# Binding a Knr4/Smi1-like protein with a helical minibinder

How can a small helical protein grip a surface that mixes acidic side chains, exposed loop backbone and hydrophobic patches? Burying polar groups costs them their water, so each needs a suitable partner. Here that surface belongs to a Knr4/Smi1-like domain-containing protein from Caulobacter. All structures and outcomes below are computed predictions, not assay results.

Target: MSEFDDLMSAKGNGSPIDQLTTGPVIGIDEYKPGKEIIPQSYVDFITNIGHGTIGDDALKLYDGLVDPREIFDFEPEWSNHVALFGDNMSGVLFGFDTRTGSVVEIDAYGALKAARPSNFPDFIRTALSQLSTL

Starting binder, 68 residues: MTEKEKRHYEKISKTIKAMARDRGLDPDEVIEEARPYLIGYARSSSREDPIKLRKNMNEVFKEMKARQ

In silico complex, binder last:
Amino acid sequence: MSEFDDLMSAKGNGSPIDQLTTGPVIGIDEYKPGKEIIPQSYVDFITNIGHGTIGDDALKLYDGLVDPREIFDFEPEWSNHVALFGDNMSGVLFGFDTRTGSVVEIDAYGALKAARPSNFPDFIRTALSQLSTL
Amino acid sequence: MTEKEKRHYEKISKTIKAMARDRGLDPDEVIEEARPYLIGYARSSSREDPIKLRKNMNEVFKEMKARQ
Repeated sequence: MSEFDDLMSAKGNGSPIDQLTTGPVIGIDEYKPGKEIIPQSYVDFITNIGHGTIGDDALKLYDGLVDPREIFDFEPEWSNHVALFGDNMSGVLFGFDTRTGSVVEIDAYGALKAARPSNFPDFIRTALSQLSTL
Repeated sequence: MTEKEKRHYEKISKTIKAMARDRGLDPDEVIEEARPYLIGYARSSSREDPIKLRKNMNEVFKEMKARQ
């Protein structure tokens, strides 16, 4: 896994990722390969580095994917092409647009926007960079 | 609960209280109804916990609104 080789090397050595729990991505089988894009970098991250809380308040990564139709009272127009993977513990949900594999944010009111950065490797590294703030 | 879990509990509780206020509901009553799900969410990264929390909050909102 070339995307995260440096993180893998650091795990177990006092790294912010030491407490993450590795495992399969639960719910991945509900997404059709070649039609619904779940980034391989995300699958690799959960499998080899893990899920759990990154930083004090930056991100909770679930042990798998959540269908937004299970958590919203109405079906927002975007709900058919989003797979949720985490949240910020303050009402913002994070997911993948399954048409592109891009990271999106959904606020507490159900409004969707692109994340910055929108590719998962850069998204997760931004979350990790917030662990050493003075 | 650990200090980290207490922080996570307080963060999500603040969000749920804001949602209650936006709906004209008593935030303290909403929190009391939600407490087991807030605790579960604060202690776990299972995908099941955000589902349980949100589904139960939607039911609580509906039931409390109907009582007004």

Each variant is compared with its parent, the best design so far. Changes are always in the binder.

## 1. K4R and R54F

K4, in helix 1, touches target T53, and R54, in helix 3, touches target I71. Applied to this binder, the pair is predicted to benefit binding, and it becomes the parent.

R4 adds hydrogen bonds to target Q19 and the backbone of T53 and G55. F54 contacts target I71 and L93. Arginine's extra donors and phenylalanine's nonpolar ring may both help.

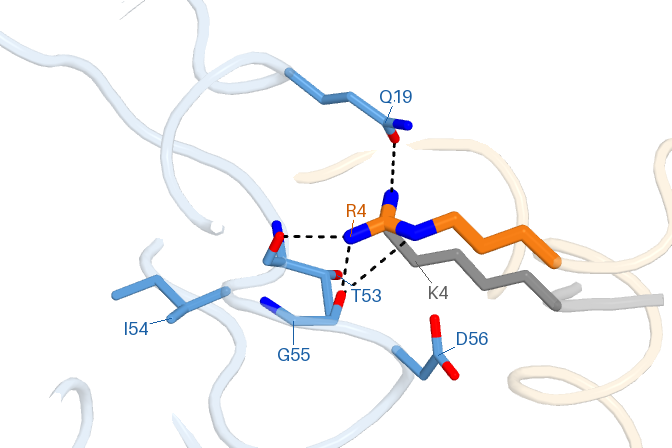
K4R near target Q19, T53, G55 and D56, with the old side chain gray, the new orange and target residues blue. These views use one predicted model apiece and draw its polar contacts as dashes; the discussion ignores those that don't recur across predictions.

## 2. H8N and M19I

In helix 1, H8 touches target T53, D57 and M89 and bonds to the D56 backbone, while M19 has no lasting contact. Taken on its own, this pair appears binding-neutral in the model, so the parent stays.

N8 hydrogen-bonds to target T53 and keeps M89, while I19 reaches target A108. Gains and losses may cancel.

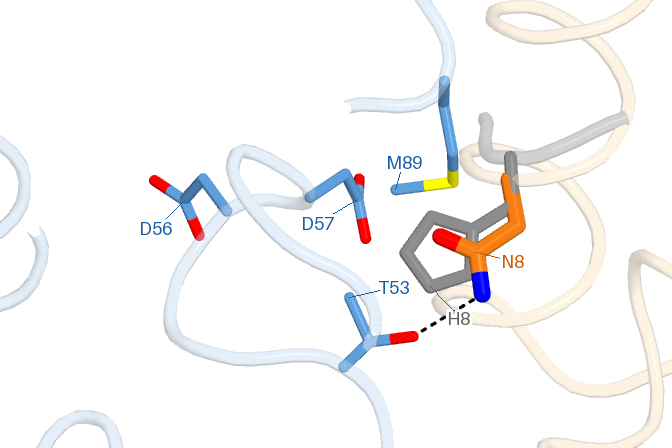
H8N near target T53, D56, D57 and M89.

## 3. A42E and R47I

A42, in helix 2, grazes target K60. R47, in helix 3, lies against target I26, G64 and V66 and bonds to D63 and the L65 backbone. The model suggests that these changes leave affinity far lower, and both are dropped.

I47 loses target I26 and L65, probably for lack of reach and side-chain donors. E42 meets target M89, a poor partner for a charge.

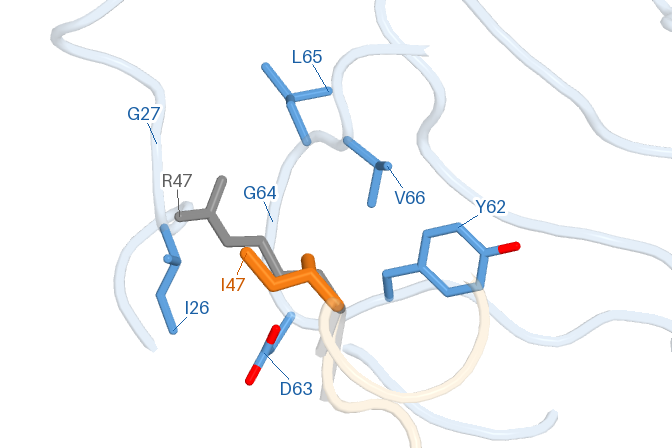
R47I near target I26, D63, G64, L65 and V66.

## 4. Y41G and R47Y

Y41, in helix 2, lies against target K60, D87 and M89 and hydrogen-bonds to the first two. R47 holds the target's D63–V66 loop. With both replaced, the complex is predicted to form far less readily, so the parent stays.

No reliable binding arrangement emerges. Glycine removes the ring and tends to weaken helices, while tyrosine cannot reproduce arginine's bonding. Either could be responsible.

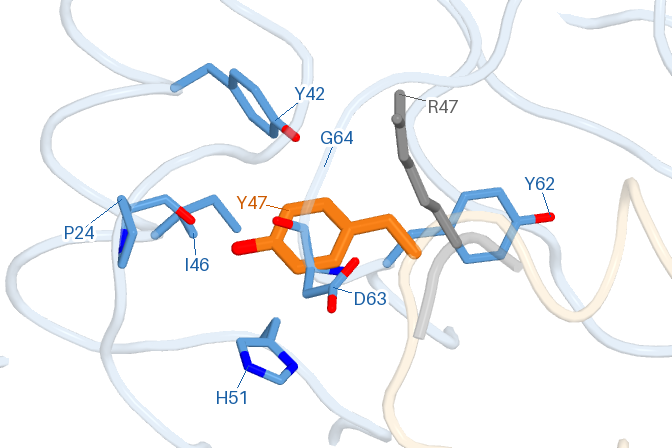
R47Y, laid onto the parent's pose, near target H51, Y62, D63 and G64.

## 5. D22K, Y41K and A42D

D22, in helix 1, hydrogen-bonds to target Y109. Y41 and A42 sit by target K60. For these changes, the predicted binding verdict is strongly unfavorable, and none is kept.

The binder's placement is uncertain. Lysine at 22 cannot accept a hydrogen bond, and at 41 it would put like charge beside target K60, but neither effect is isolated.

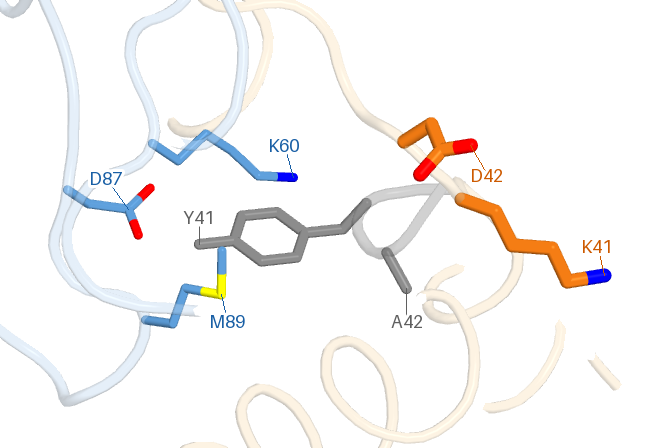
Y41K and A42D, laid onto the parent's pose, near target K60, D87 and M89.

## 6. T15I and R47F

T15, in helix 1, bonds to the backbone of target M89 and touches S90. R47 bonds to the backbone of target L65. The pair is predicted to be highly detrimental to binding and is discarded.

The model cannot place this binder reliably. Both new side chains lack donors, which may leave target backbone groups unsatisfied.

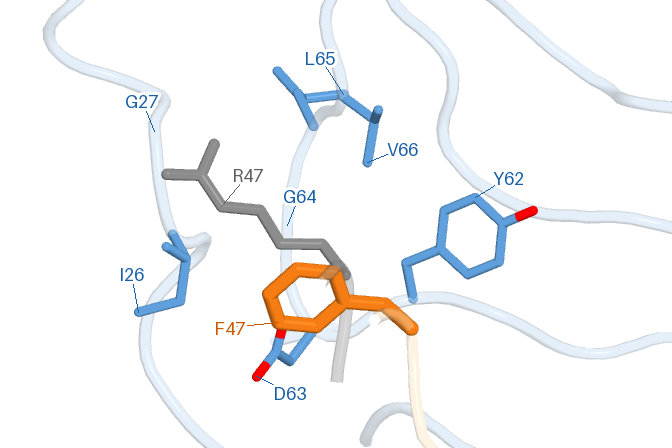
R47F near target I26, D63, G64, L65 and V66.

## 7. R4T and S44E

R4 bonds to target Q19, T53 and G55. Loop residue S44 bonds through its backbone to target K60. Taken together, the changes appear to disfavor binding in the model, and the parent stays.

T4 loses contact, probably because it is too short. E44 only brushes target K60 despite their opposite charges.

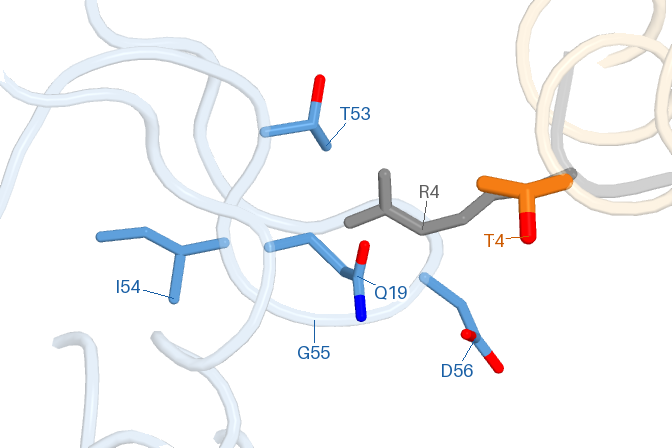
R4T near target Q19, T53, G55 and D56.

## 8. H8N, M19I and N58Y

The changes of variant 2 return with one in helix 3, where N58 bonds to the backbone of target I71. The model suggests that this trio leaves affinity higher, making it the new parent.

Y58 rests against target I71 and F72 and bonds to the A108 backbone. Binder R23 now engages target A108 and Y109. Since the other two changes were neutral together, N58Y likely supplies the gain, perhaps by covering hydrophobic surface.

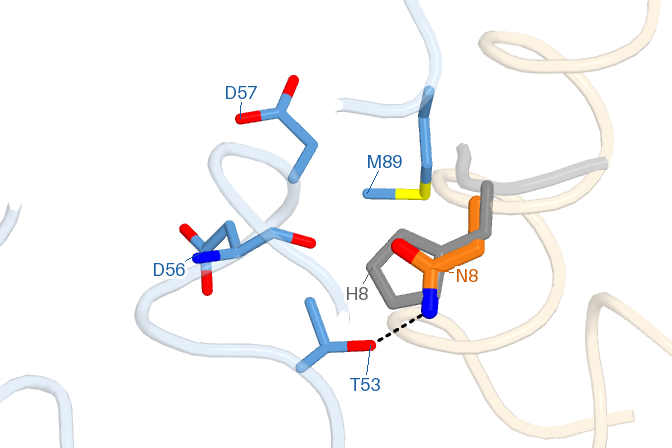
H8N near target T53, D56, D57 and M89.

## 9. D22Y and S44D

D22 bonds to target Y109, and the S44 backbone to target K60. After these changes, the complex is expected to form much less readily, so neither is kept.

Y22 touches target Y109 without the hydrogen bond, while D44 keeps its backbone bond. Binder R4, K11 and I12 also lose contacts, suggesting that helix 1 shifts.

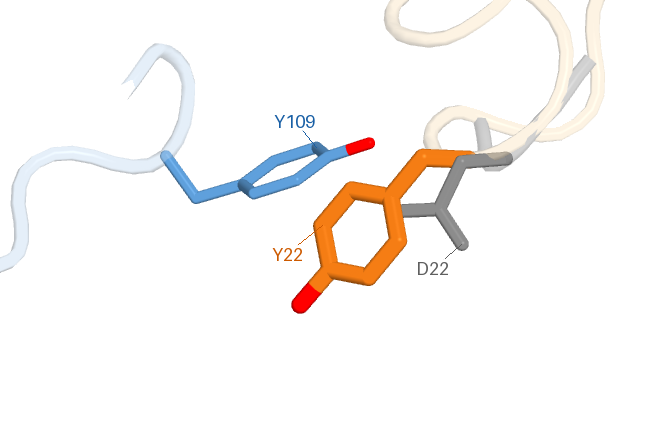
D22Y near target Y109, with the parent laid onto the new pose.

## 10. R23F and S44A

R23, in helix 1, bonds to the backbone of target A108 and touches Y109. S44 meets target K60. Here the computed binding verdict is strongly unfavorable, and the parent stays.

F23 keeps target Y109 but cannot bond to A108, a plausible cost. A44 retains its backbone bond, so the contacts reveal no penalty there.

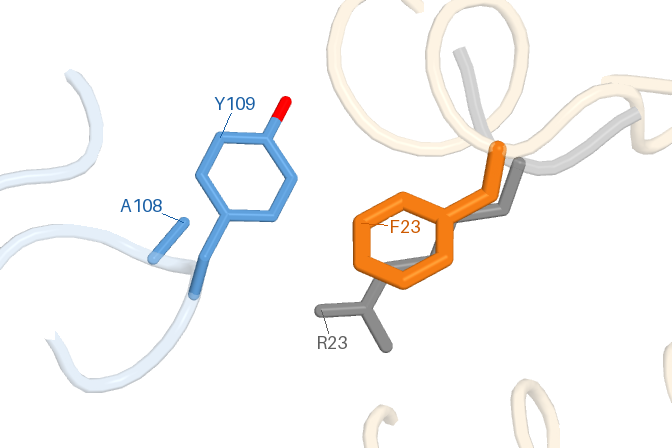
R23F near target A108 and Y109.

## 11. R23K and K55R

R23 engages target A108 and Y109, while K55, in helix 3, skims target E70 and I71. This pair is predicted to be very detrimental to binding and is dropped.

R55 gains a bond to the target's I71 backbone, but both K23 and Y58 lack the parent's bonds to target A108. Positive charge alone may not suffice at 23.

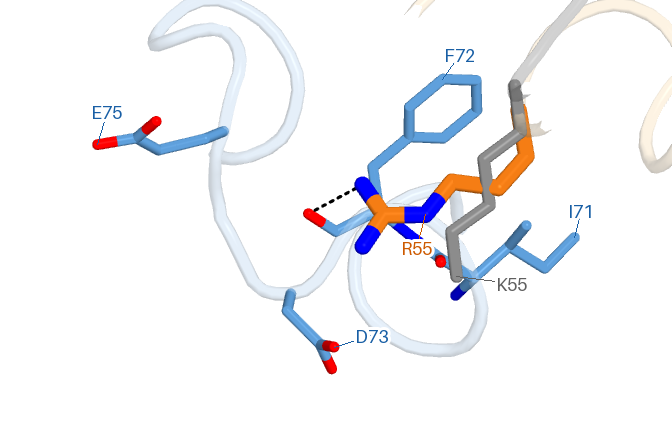
K55R near target I71, F72 and D73, with the parent laid onto the new pose.

## 12. R7Y and R23M

R7, in helix 1, forms a salt bridge with target D56, and R23 bonds to target A108. As a pair, the changes appear to disfavor binding in the model, so the parent stays.

Y7 touches target D56 without the charge pairing, and M23 loses contact. Either loss could matter.

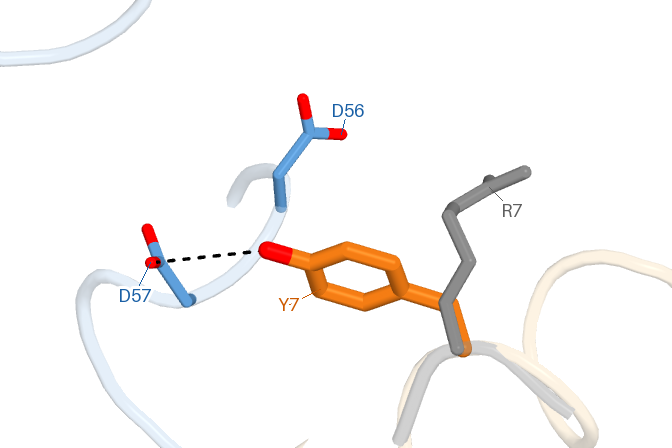
R7Y near target D56 and D57.

## 13. E33K and Y58F

E33, in helix 2, makes no lasting target contact. Y58 touches target I71 and F72 and bonds to A108. The model suggests that the changes leave affinity higher, and both enter the parent.

F58 keeps its hydrophobic contacts without the bond, so the hydroxyl seems dispensable. K33 stays off the interface, though its charge may suit this acidic target. The contacts do not clearly explain the gain.

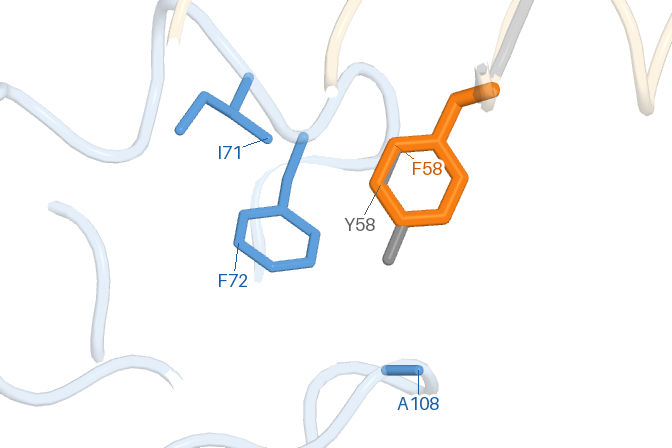
Y58F near target I71, F72 and A108.

## 14. R4K and F54R

These changes undo variant 1. R4 engages target Q19, G55 and D56, and F54 touches target I71, D87 and L93. Upon reversal, the complex is predicted to form far less readily, and the parent stays.

K4 only grazes target G55 and D56, while R54 retains just target I71. This agrees with variant 1 but again cannot separate the two positions.

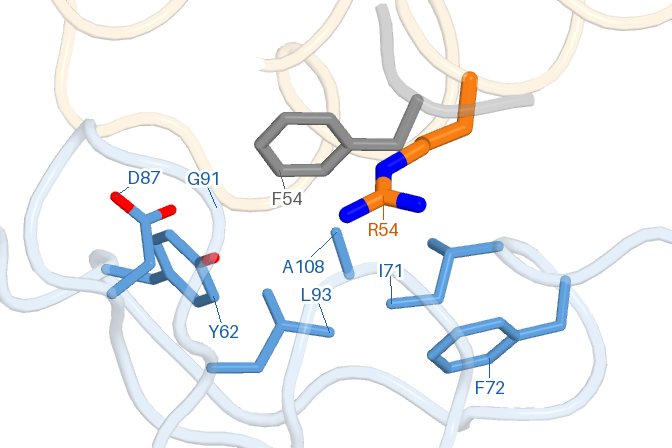
F54R near target I71, D87 and L93.

## 15. Y41D, S45N and P50L

Y41 bonds to target K60 and D87, loop residue S45 to target H51 and D63, and P50, in helix 3, touches target Y62. The predicted binding verdict is strongly unfavorable, and all are discarded.

No dependable pose is found. D41 may repel target D87, and the other changes may distort the binder's loop and adjoining helix.

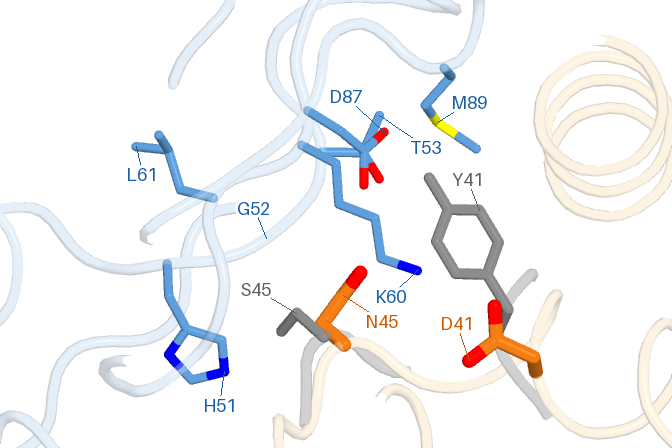
S45N and Y41D near target H51, K60, D87 and M89.

## 16. N8A and I19M

N8 bonds to target T53 and the D56 backbone and touches M89. I19 touches target A108. The pair is predicted to be highly detrimental to binding, so the parent stays.

M19 still reaches target A108, but A8 loses the hydrogen bonds, and binder R23 loses its bond to A108. N8A is the likelier cause, since earlier parents tolerated M19, though it is not isolated.

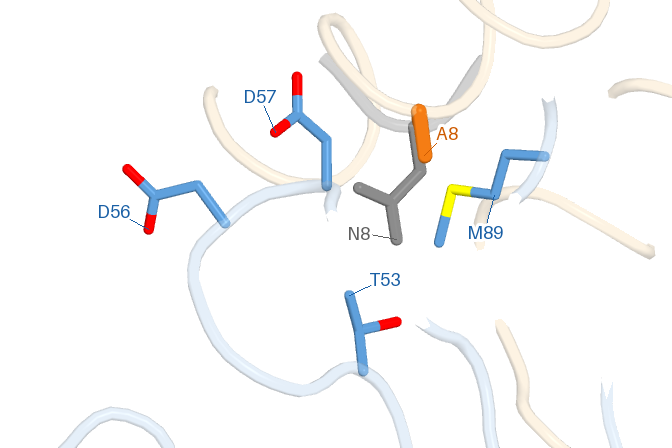
N8A near target T53, D56, D57 and M89.

## What this target asks of a binder

The best design is variant 13, predicted to bind far better than the start, with a confidently modelled interface. It carries K4R, H8N, M19I, E33K, R54F and N58F.

Final binder: MTEREKRNYEKISKTIKAIARDRGLDPDEVIEKARPYLIGYARSSSREDPIKLFKNMFEVFKEMKARQ

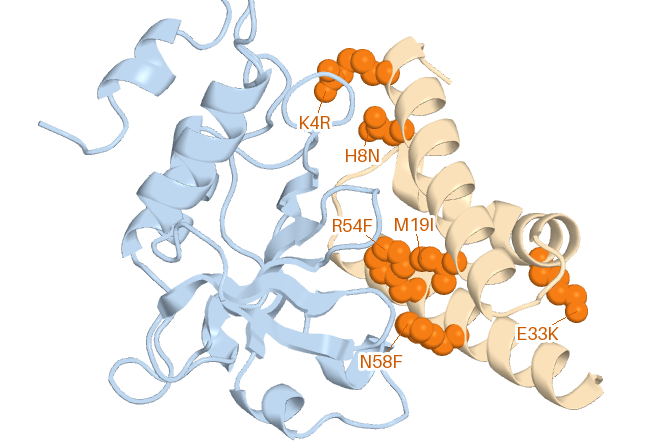
The final complex, with the target pale blue, the binder pale orange and side chains that differ from the start as orange spheres.

Because changes come in groups, most single-position preferences are inferences. Along binder helix 1, the predictions favor arginines at 4 and 7 beside target D56, a hydrogen-bonding asparagine or histidine at 8, and K11 and T15 bonding to target backbone. D22 and R23 provide polar partners for target Y109 and A108.

In the binder's middle, they favor keeping Y41 against target K60, D87 and M89, serines at 44 and 45, and R47 along the target's D63–V66 loop. In helix 3, they favor aromatic rings at 54 and 58 over target I71, F72 and L93.

The predictions argue against removing the ring at 41, trading backbone-binding arginines for hydrophobic residues or lysine, and adding acidic side chains at 42 or 44.